Scientist: The target is a bacterial tRNA methyltransferase: MSTNIDLRGVSCPTNFVKAKLALEDIETGEIARILLDDGEPVKNVPRSLKAEGHKLLGLKQAEEGHYVLELEKGAE

The starting binder is this nanobody, numbered sequentially along its chain: QLQLVESGGGLVQAGGSMRLSCAASGSIFVYYTGWHRQAPGKQRELVAAILGSITEYDDSVKGRFTISRDNTKNTVYLQMNSLKVEDTAVYYCARANFAGDEPDYWGQGTQVTVSS

In silico complex, binder last:
């Protein structure tokens, strides 16, 4: 089961806070897909979520130009 | 398996310019890709990196070096202007999955020597 978290149009650090809150609603080991704008979001949000203990699985660019971060919810 | 091949290094006078190229055998499009350098007796340090529209530079090279990327050629460039003797090092192309990650792939390195 996977959960989509759309952070397009949300600047740092509010986007990171929103991601943290959304990830609290899913179980450890669950896959989340996080939509991010180019620029500071695609650099900072993955790094911050990795520091929170989530396992980053990959990054892809959608046809529309935004990025999709895939991660596995961590326990820590 | 991804290969990174650097070119463009050599000897240059202080104040001069040089452009390094890093040709990748596969996609670098969504990866944190850039340049590190290692001077004799020193640790390898990040020089510049690019991901999407974001570029990052070490403070010692800001305003003098420019990183760029050609996605159609899977190539990353480092334009080095106003070179100083302190820029003398082996320059390595590297690719990491995300910003802040240890690179998964490294090139062989190209020597840049800046003479006074």
């Amino acid at each position: 089961m996977s959960t989509n978290i759309d952070l397009r149009g949300v600047s740092c650090p509010t986007n990171f806070v929103k991601a943290k809150l959304a990830l609290e609603d899913i179980e450890t080991g669950e896959i989340a897909r996080i939509l991010l704008d180019d620029g500071e979001p695609v650099k900072n949000v993955p790094r911050s979520l990795k520091a929170e203990g989530h396992k980053l699985l990959g990054l892809k660019q959608a046809e529309e130009g935004h990025y999709v971060l895939e991660l596995e919810k961590g326990a820590e | 398996q991804l290969q990174l091949v650097e070119s463009g290094g050599g000897l240059v006078q202080a104040g001069g310019s040089m452009r390094l190229s890093c040709a990748a055998s596969g996609s670098i499009f969504v990866y944190y890709t850039g340049w590190h350098r290692q001077a004799p007796g020193k640790q390898r340090e990040l020089v510049a990196a690019i991901l999407g529209s974001i570029t990052e530079y070490d403070d010692s090279v800001k305003g003098r070096f420019t990183i760029s990327r050609d996605n159609t050629k899977n190539t990353v460039y480092l334009q080095m202007n106003s070179l100083k003797v302190e820029d003398t090092a082996v320059y390595y192309c590297a690719r990491a999955n995300f910003a802040g990650d240890e690179p998964d792939y490294w090139g062989q390195g190209t020597q840049v020597t800046v003479s006074s």

All structures and binding effects discussed here are model predictions, not experimental findings.

Is G100A in the binder likely to harm binding?

Colleague: Yes, it is predicted to be harmful. The binder's G100, in CDR3, has no lasting contact with the target, yet with alanine there the complex cannot be placed reliably. The contacts don't explain this, though the loop may need glycine's backbone freedom.

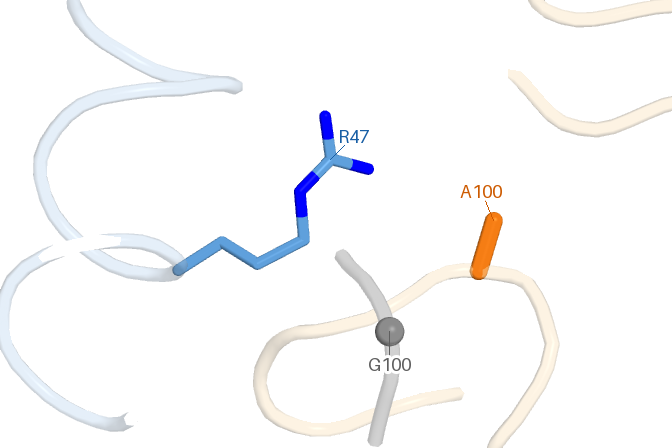
G100A near target R47, overlaid on the parent's pose, with the old side chain gray, the new one orange and target residues blue. These views use one predicted model apiece and draw its polar contacts as dashes; a bond that most other predictions lack is treated as absent in the text.

Scientist: Is E56Y bad news for binding?

Colleague: Yes, predicted binding falls. The binder's E56, in CDR2, rests against target K43 and forms a salt bridge with it. Tyrosine cannot supply the negative charge, which may be why this design has no dependable pose.

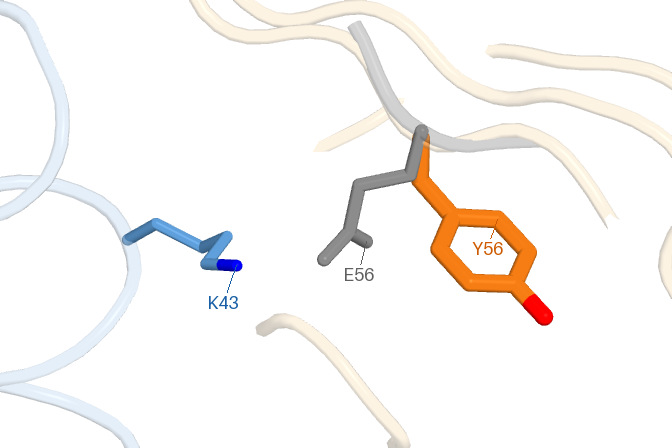
E56Y beside target K43, overlaid on the parent's pose.

Scientist: Does F29L push affinity up or down?

Colleague: Down, in the model. The binder's F29, in CDR1, lies against Q61 on a target strand. Leucine stays hydrophobic but gives up the flat ring. Its placement is too uncertain to say what it touches instead.

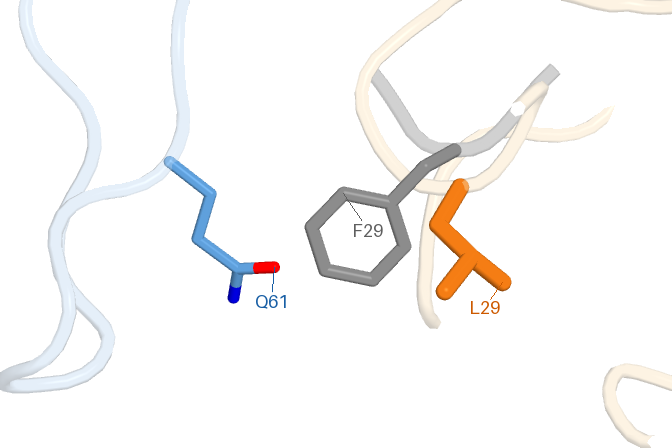
F29L with target Q61.

Scientist: Is F98I an improvement over the parent?

Colleague: No, it's a predicted step backward. The binder's F98, in CDR3, covers a largely nonpolar target patch formed by helix residue P46 and strand residues L56, G58, L59 and L69. Isoleucine yields no convincing pose, perhaps because a smaller, branched side chain cannot span that surface.

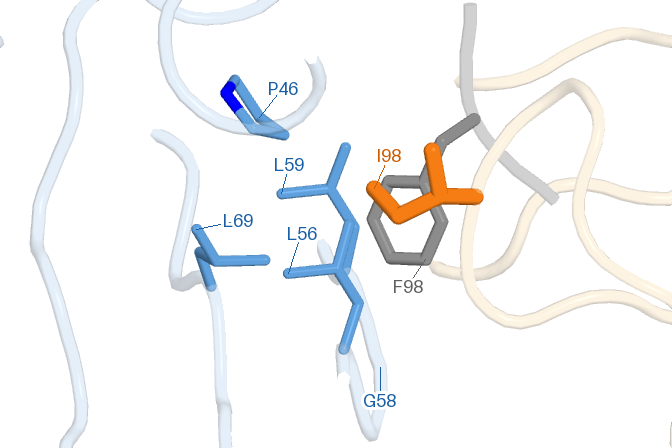
F98I with target P46, L56, G58, L59 and L69.

Scientist: Should I prioritize E56F when choosing binders to make?

Colleague: No, computed binding falls, so the starting design remains the parent. Phenylalanine cannot replace the salt bridge from binder E56 to target K43, and the pose becomes uncertain. Together with tyrosine, it suggests that an aromatic ring is a poor substitute for the acid here.

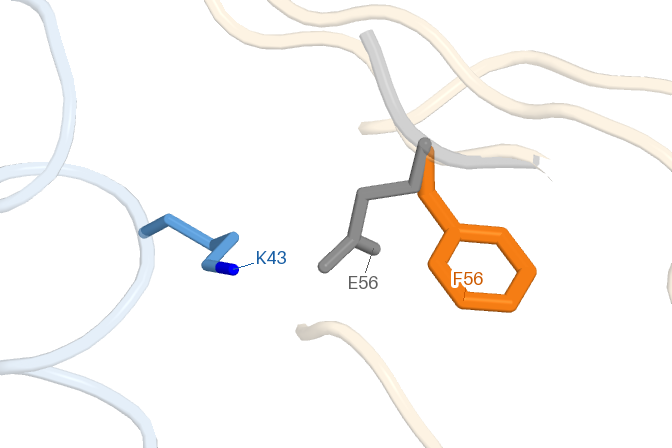
E56F beside target K43, overlaid on the parent's pose.

Scientist: Is I54A likely to be harmful?

Colleague: No, it is predicted to help greatly, and this design becomes the parent. In CDR2, the binder's I54 sits against target loop residue G39. Alanine keeps that contact and also meets target K43, while binder E56 gains a salt bridge to target R47. A smaller residue touching more of the target suggests that isoleucine holds CDR2 away from the helix.

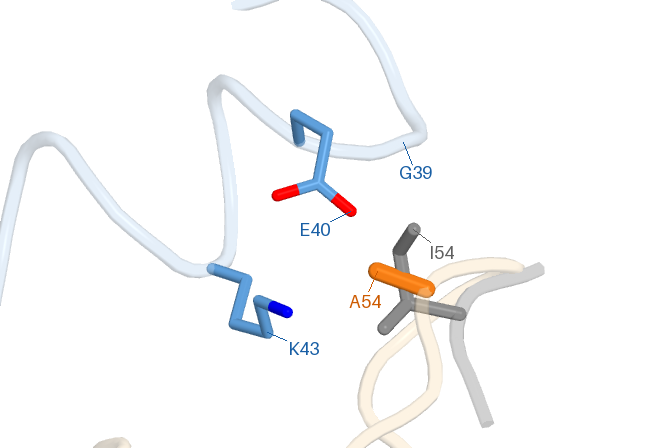
I54A with target G39, E40 and K43.

Scientist: Would S53Y be bad news for this parent?

Colleague: Yes, very bad news for predicted binding. The binder's S53, in CDR2, hydrogen-bonds to target D38 through both backbone and side chain. With tyrosine, no reliable pose emerges. Its hydroxyl lies much farther from the backbone, so it probably cannot reproduce serine's close fit to that loop.

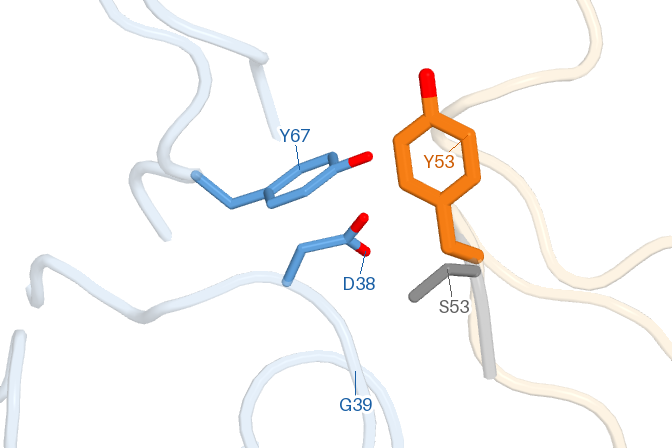
S53Y with target D38, G39 and Y67, overlaid on the parent's pose.

Scientist: Which way does A54L move affinity?

Colleague: Sharply down, by the prediction. Leucine touches target G39 and K43 as alanine does, and binder L51 picks up a contact with that lysine, but binder E56 loses its salt bridge to target R47. The added bulk may shift CDR2 enough to separate the charges.

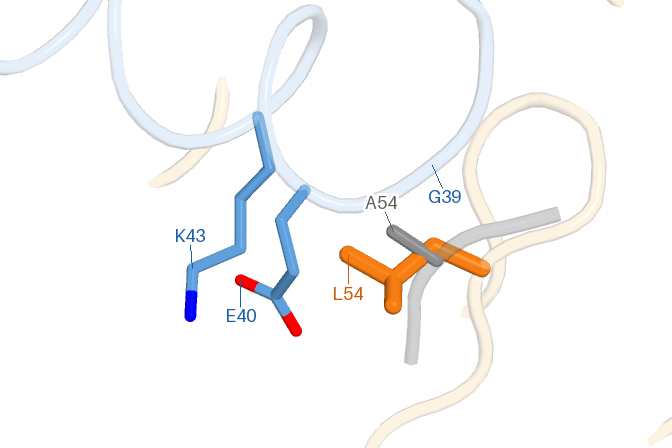
A54L with target G39, E40 and K43.

Scientist: Does A99S improve on the parent?

Colleague: No, modelled binding gets worse. The binder's A99, in CDR3, only grazes target K43 and R47, and serine just brushes target R47, K50 and L56. Such faint contacts don't account for the loss.

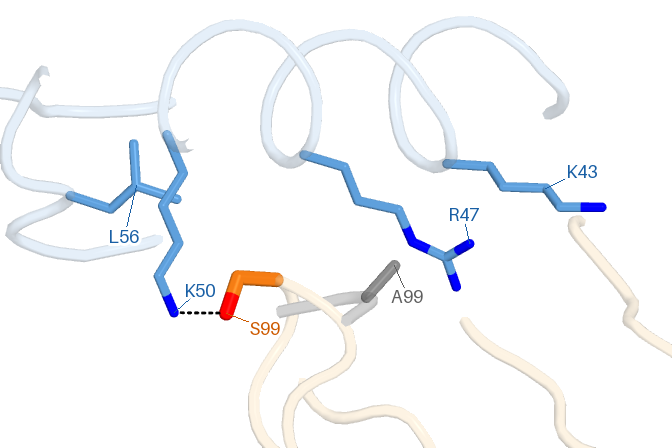
A99S with target K43, R47, K50 and L56.

Scientist: Does F29Q deserve priority?

Colleague: Yes, predicted binding rises, and the mutation joins I54A in the parent. Where the binder's phenylalanine simply leans on target Q61, glutamine makes a hydrogen bond to it. An amide can both donate and accept such bonds, so it plausibly suits this polar neighbor.

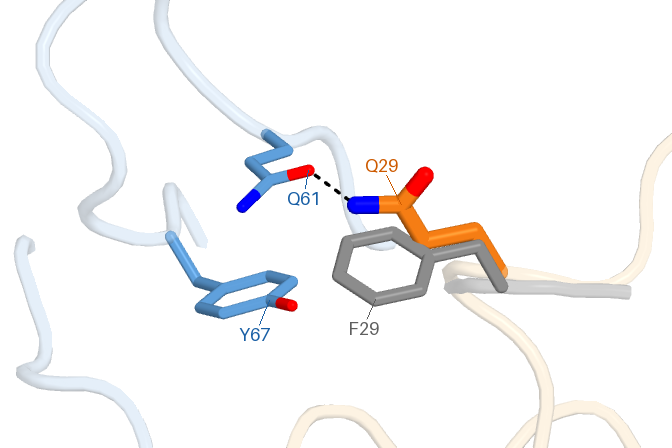
F29Q with target Q61 and Y67.

Scientist: Is Q29V likely to hurt binding?

Colleague: No, it is predicted to be about neutral, and the parent keeps glutamine. Valine gives up the hydrogen bond to target Q61 and only skims that residue and target Y67. So the bond cannot be the whole explanation for glutamine's advantage over phenylalanine, and the contacts leave open why valine is tolerated when leucine is not.

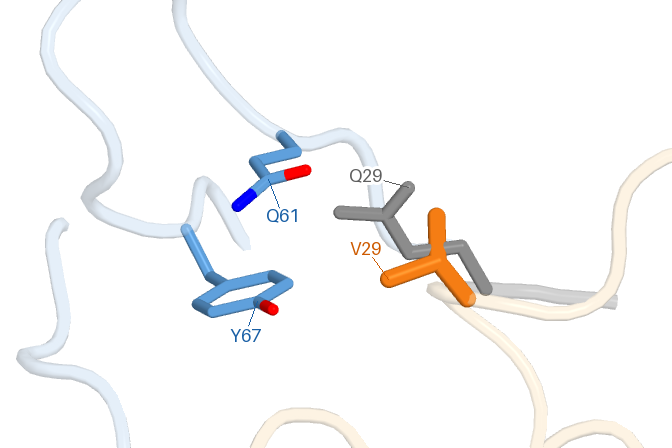
Q29V with target Q61 and Y67.

Scientist: Is A99L bad news?

Colleague: Neither good nor bad in the model, so alanine stays. In this parent, binder A99 rests on target K43, and leucine does too. Elsewhere, binder Q29 settles against target Q61, binder L51 meets target Y67, and binder S53 hydrogen-bonds to the backbone of target G39, while binder V30 leaves target Y67. These rearrangements bring no clear net gain.

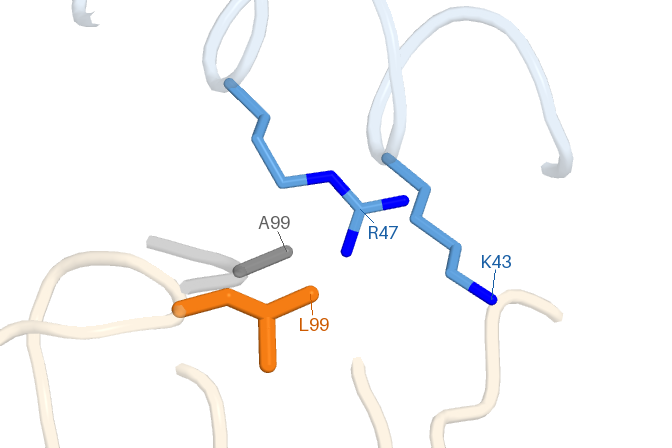
A99L with target K43 and R47.

Scientist: Does A54W send affinity up or down?

Colleague: Computed affinity goes down. Tryptophan keeps alanine's contacts with target G39 and K43 and adds target E40. However, binder T55 loses its backbone hydrogen bond to target K43, and the salt bridge from binder E56 moves from target R47 to K43. The large ring seems to gain surface at the cost of disturbing its CDR2 neighbors.

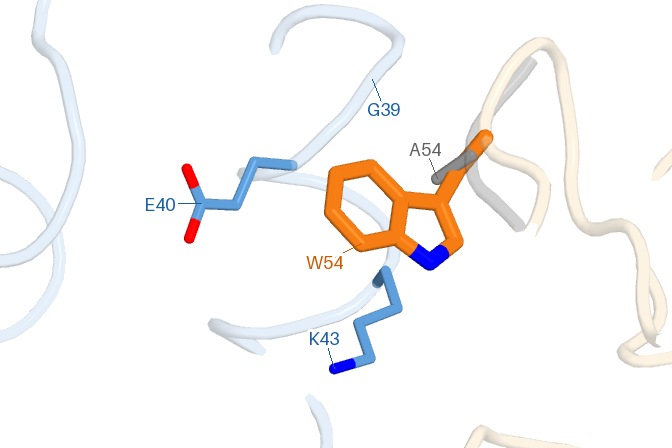
A54W with target G39, E40 and K43.

Scientist: Is the A54R design better than the parent?

Colleague: No, it's a large predicted step backward. The binder adopts a different pose. In place of alanine's contacts with target G39 and K43, arginine lies against target L21, hydrogen-bonds to its backbone and forms salt bridges with target E24 and D25. A long, positive side chain probably fits badly beside target K43, and the new bonds evidently don't compensate.

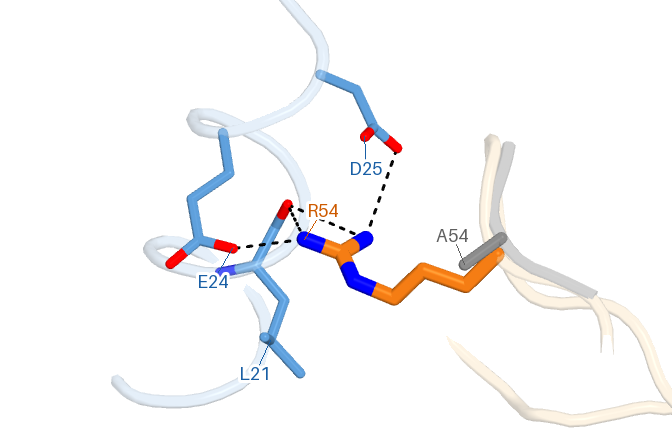
A54R with target L21, E24 and D25, with the parent overlaid on the new pose.

Scientist: Should A54S go high on my list?

Colleague: No, expected binding falls. Serine touches target G39 and K43 just as alanine does, so the contacts offer no explanation. One possibility is that its hydroxyl sheds water without finding a partner. The position seems to prefer a side chain that is both small and nonpolar.

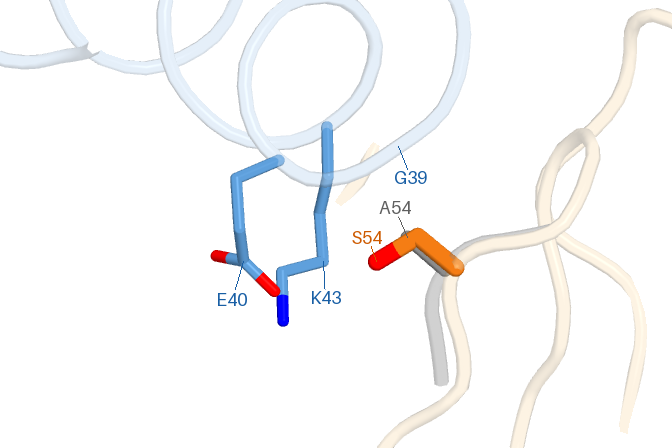
A54S with target G39, E40 and K43.

Scientist: Is G100S likely to do harm?

Colleague: Yes, the prediction is weaker binding. Here the binder's glycine lightly touches target R47, whereas serine grazes target K50 and L56, and binder A99 comes away from target K43. Since alanine also loses at this position, even a small side chain may alter the shape of CDR3.

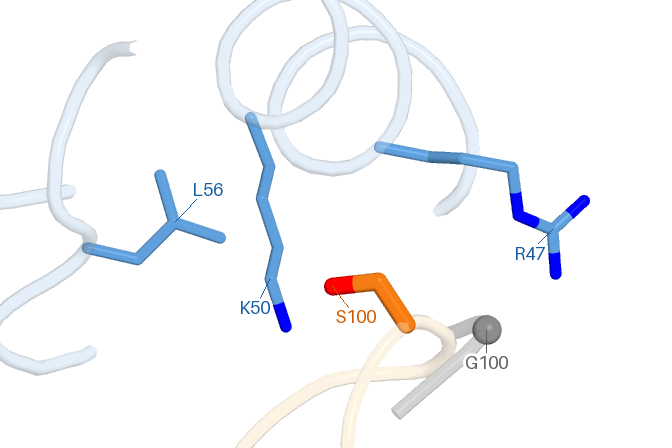
G100S with target R47, K50 and L56.

Scientist: Would E56D be bad news for binding?

Colleague: No, it's good news in the model, and it is carried into the parent. The binder's E56 pairs with target R47, while the shorter aspartate lies against target K43 and forms its salt bridge there. Binder Y32 also gains contact with that lysine as binder A99 loses it. Keeping the charge on a shorter arm may suit a CDR2 that sits close to the helix.

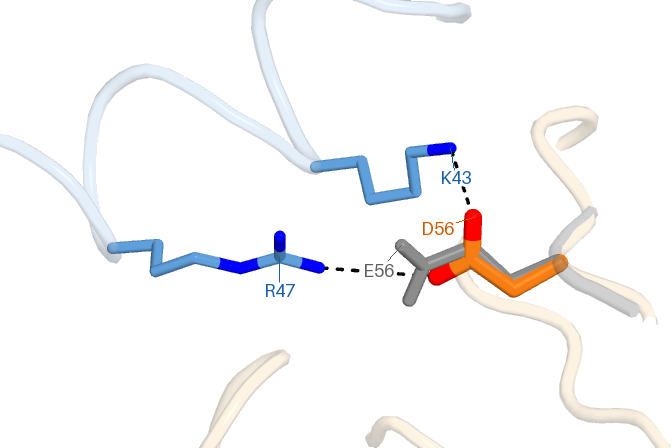
E56D with target K43 and R47.

Scientist: Does A99W raise or lower affinity?

Colleague: It lowers predicted affinity a great deal. Binder A99 now rests against target R47, and tryptophan does the same. Binder L51 gains contact with target L59, but binder Q29 loses a hydrogen bond that it makes to target Y67 in the parent. Accommodating the ring in CDR3 may tilt the binder enough to affect CDR1.

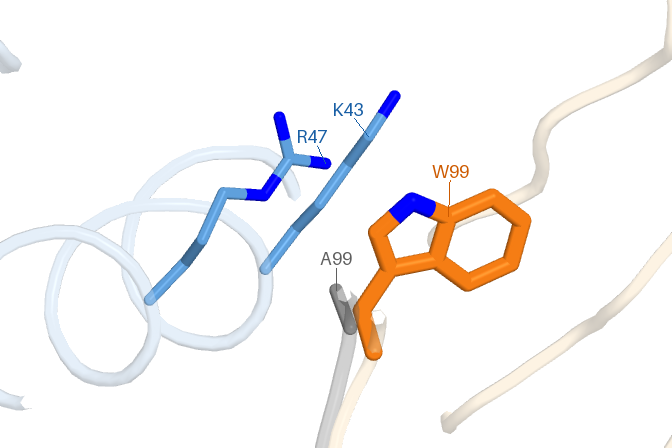
A99W with target K43 and R47.

Scientist: Is A99M an improvement over the parent?

Colleague: No, it's a step back in computed binding. Methionine keeps alanine's contact with target R47 and also reaches target K43, but the hydrogen bond from binder Q29 to target Y67 is again lost. Size alone is an incomplete explanation, because little serine loses and leucine is neutral, although both are compared with earlier parents.

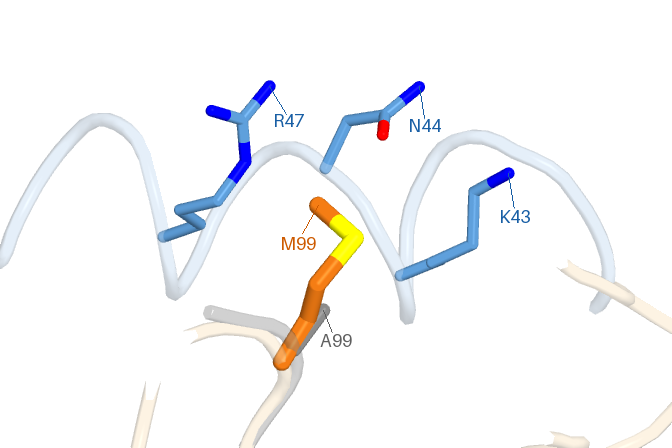
A99M with target K43, N44 and R47.

Scientist: Which design is best overall?

Colleague: F29Q/I54A/E56D, which is predicted to bind far better than the starting design and has a confidently modelled interface. The largest step comes from I54A. Its sequence is: QLQLVESGGGLVQAGGSMRLSCAASGSIQVYYTGWHRQAPGKQRELVAAILGSATDYDDSVKGRFTISRDNTKNTVYLQMNSLKVEDTAVYYCARANFAGDEPDYWGQGTQVTVSS

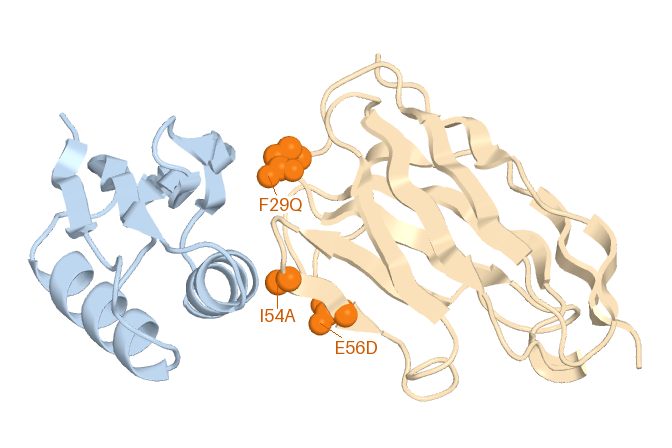
The whole final complex, with the target pale blue, the binder pale orange and the side chains of F29Q/I54A/E56D as orange spheres.

Scientist: What does this target want from a binder?

Colleague: The predictions favor a compact CDR2 against the target's D38 and G39 loop and the adjoining helix. That means serine at binder position 53 to bond with target D38, alanine at 54 for a close fit, and an acid at 56, preferably aspartate, for target K43. Binder Y32 and the backbone hydrogen bond from binder T55 engage that same lysine.

In CDR3, they favor keeping binder F98 on the nonpolar patch between the target's helix and strands, followed by alanine at 99 and glycine at 100. Binder D101 forms a salt bridge with target K50, though no mutation tests its importance.

In CDR1, binder Q29 hydrogen-bonds to target Q61 and Y67, although valine does about as well in an earlier parent. Binder V30, also untested, lies against target L59, K60 and Y67.

The binder changes they disfavor are leucine at 29, tyrosine at 53, bulky or polar residues at 54, aromatics at 56, isoleucine at 98, serine, methionine or tryptophan at 99, and even small replacements for glycine at 100. Above all, they favor leaving CDR2 room to approach the target over adding bulk to reach more of it.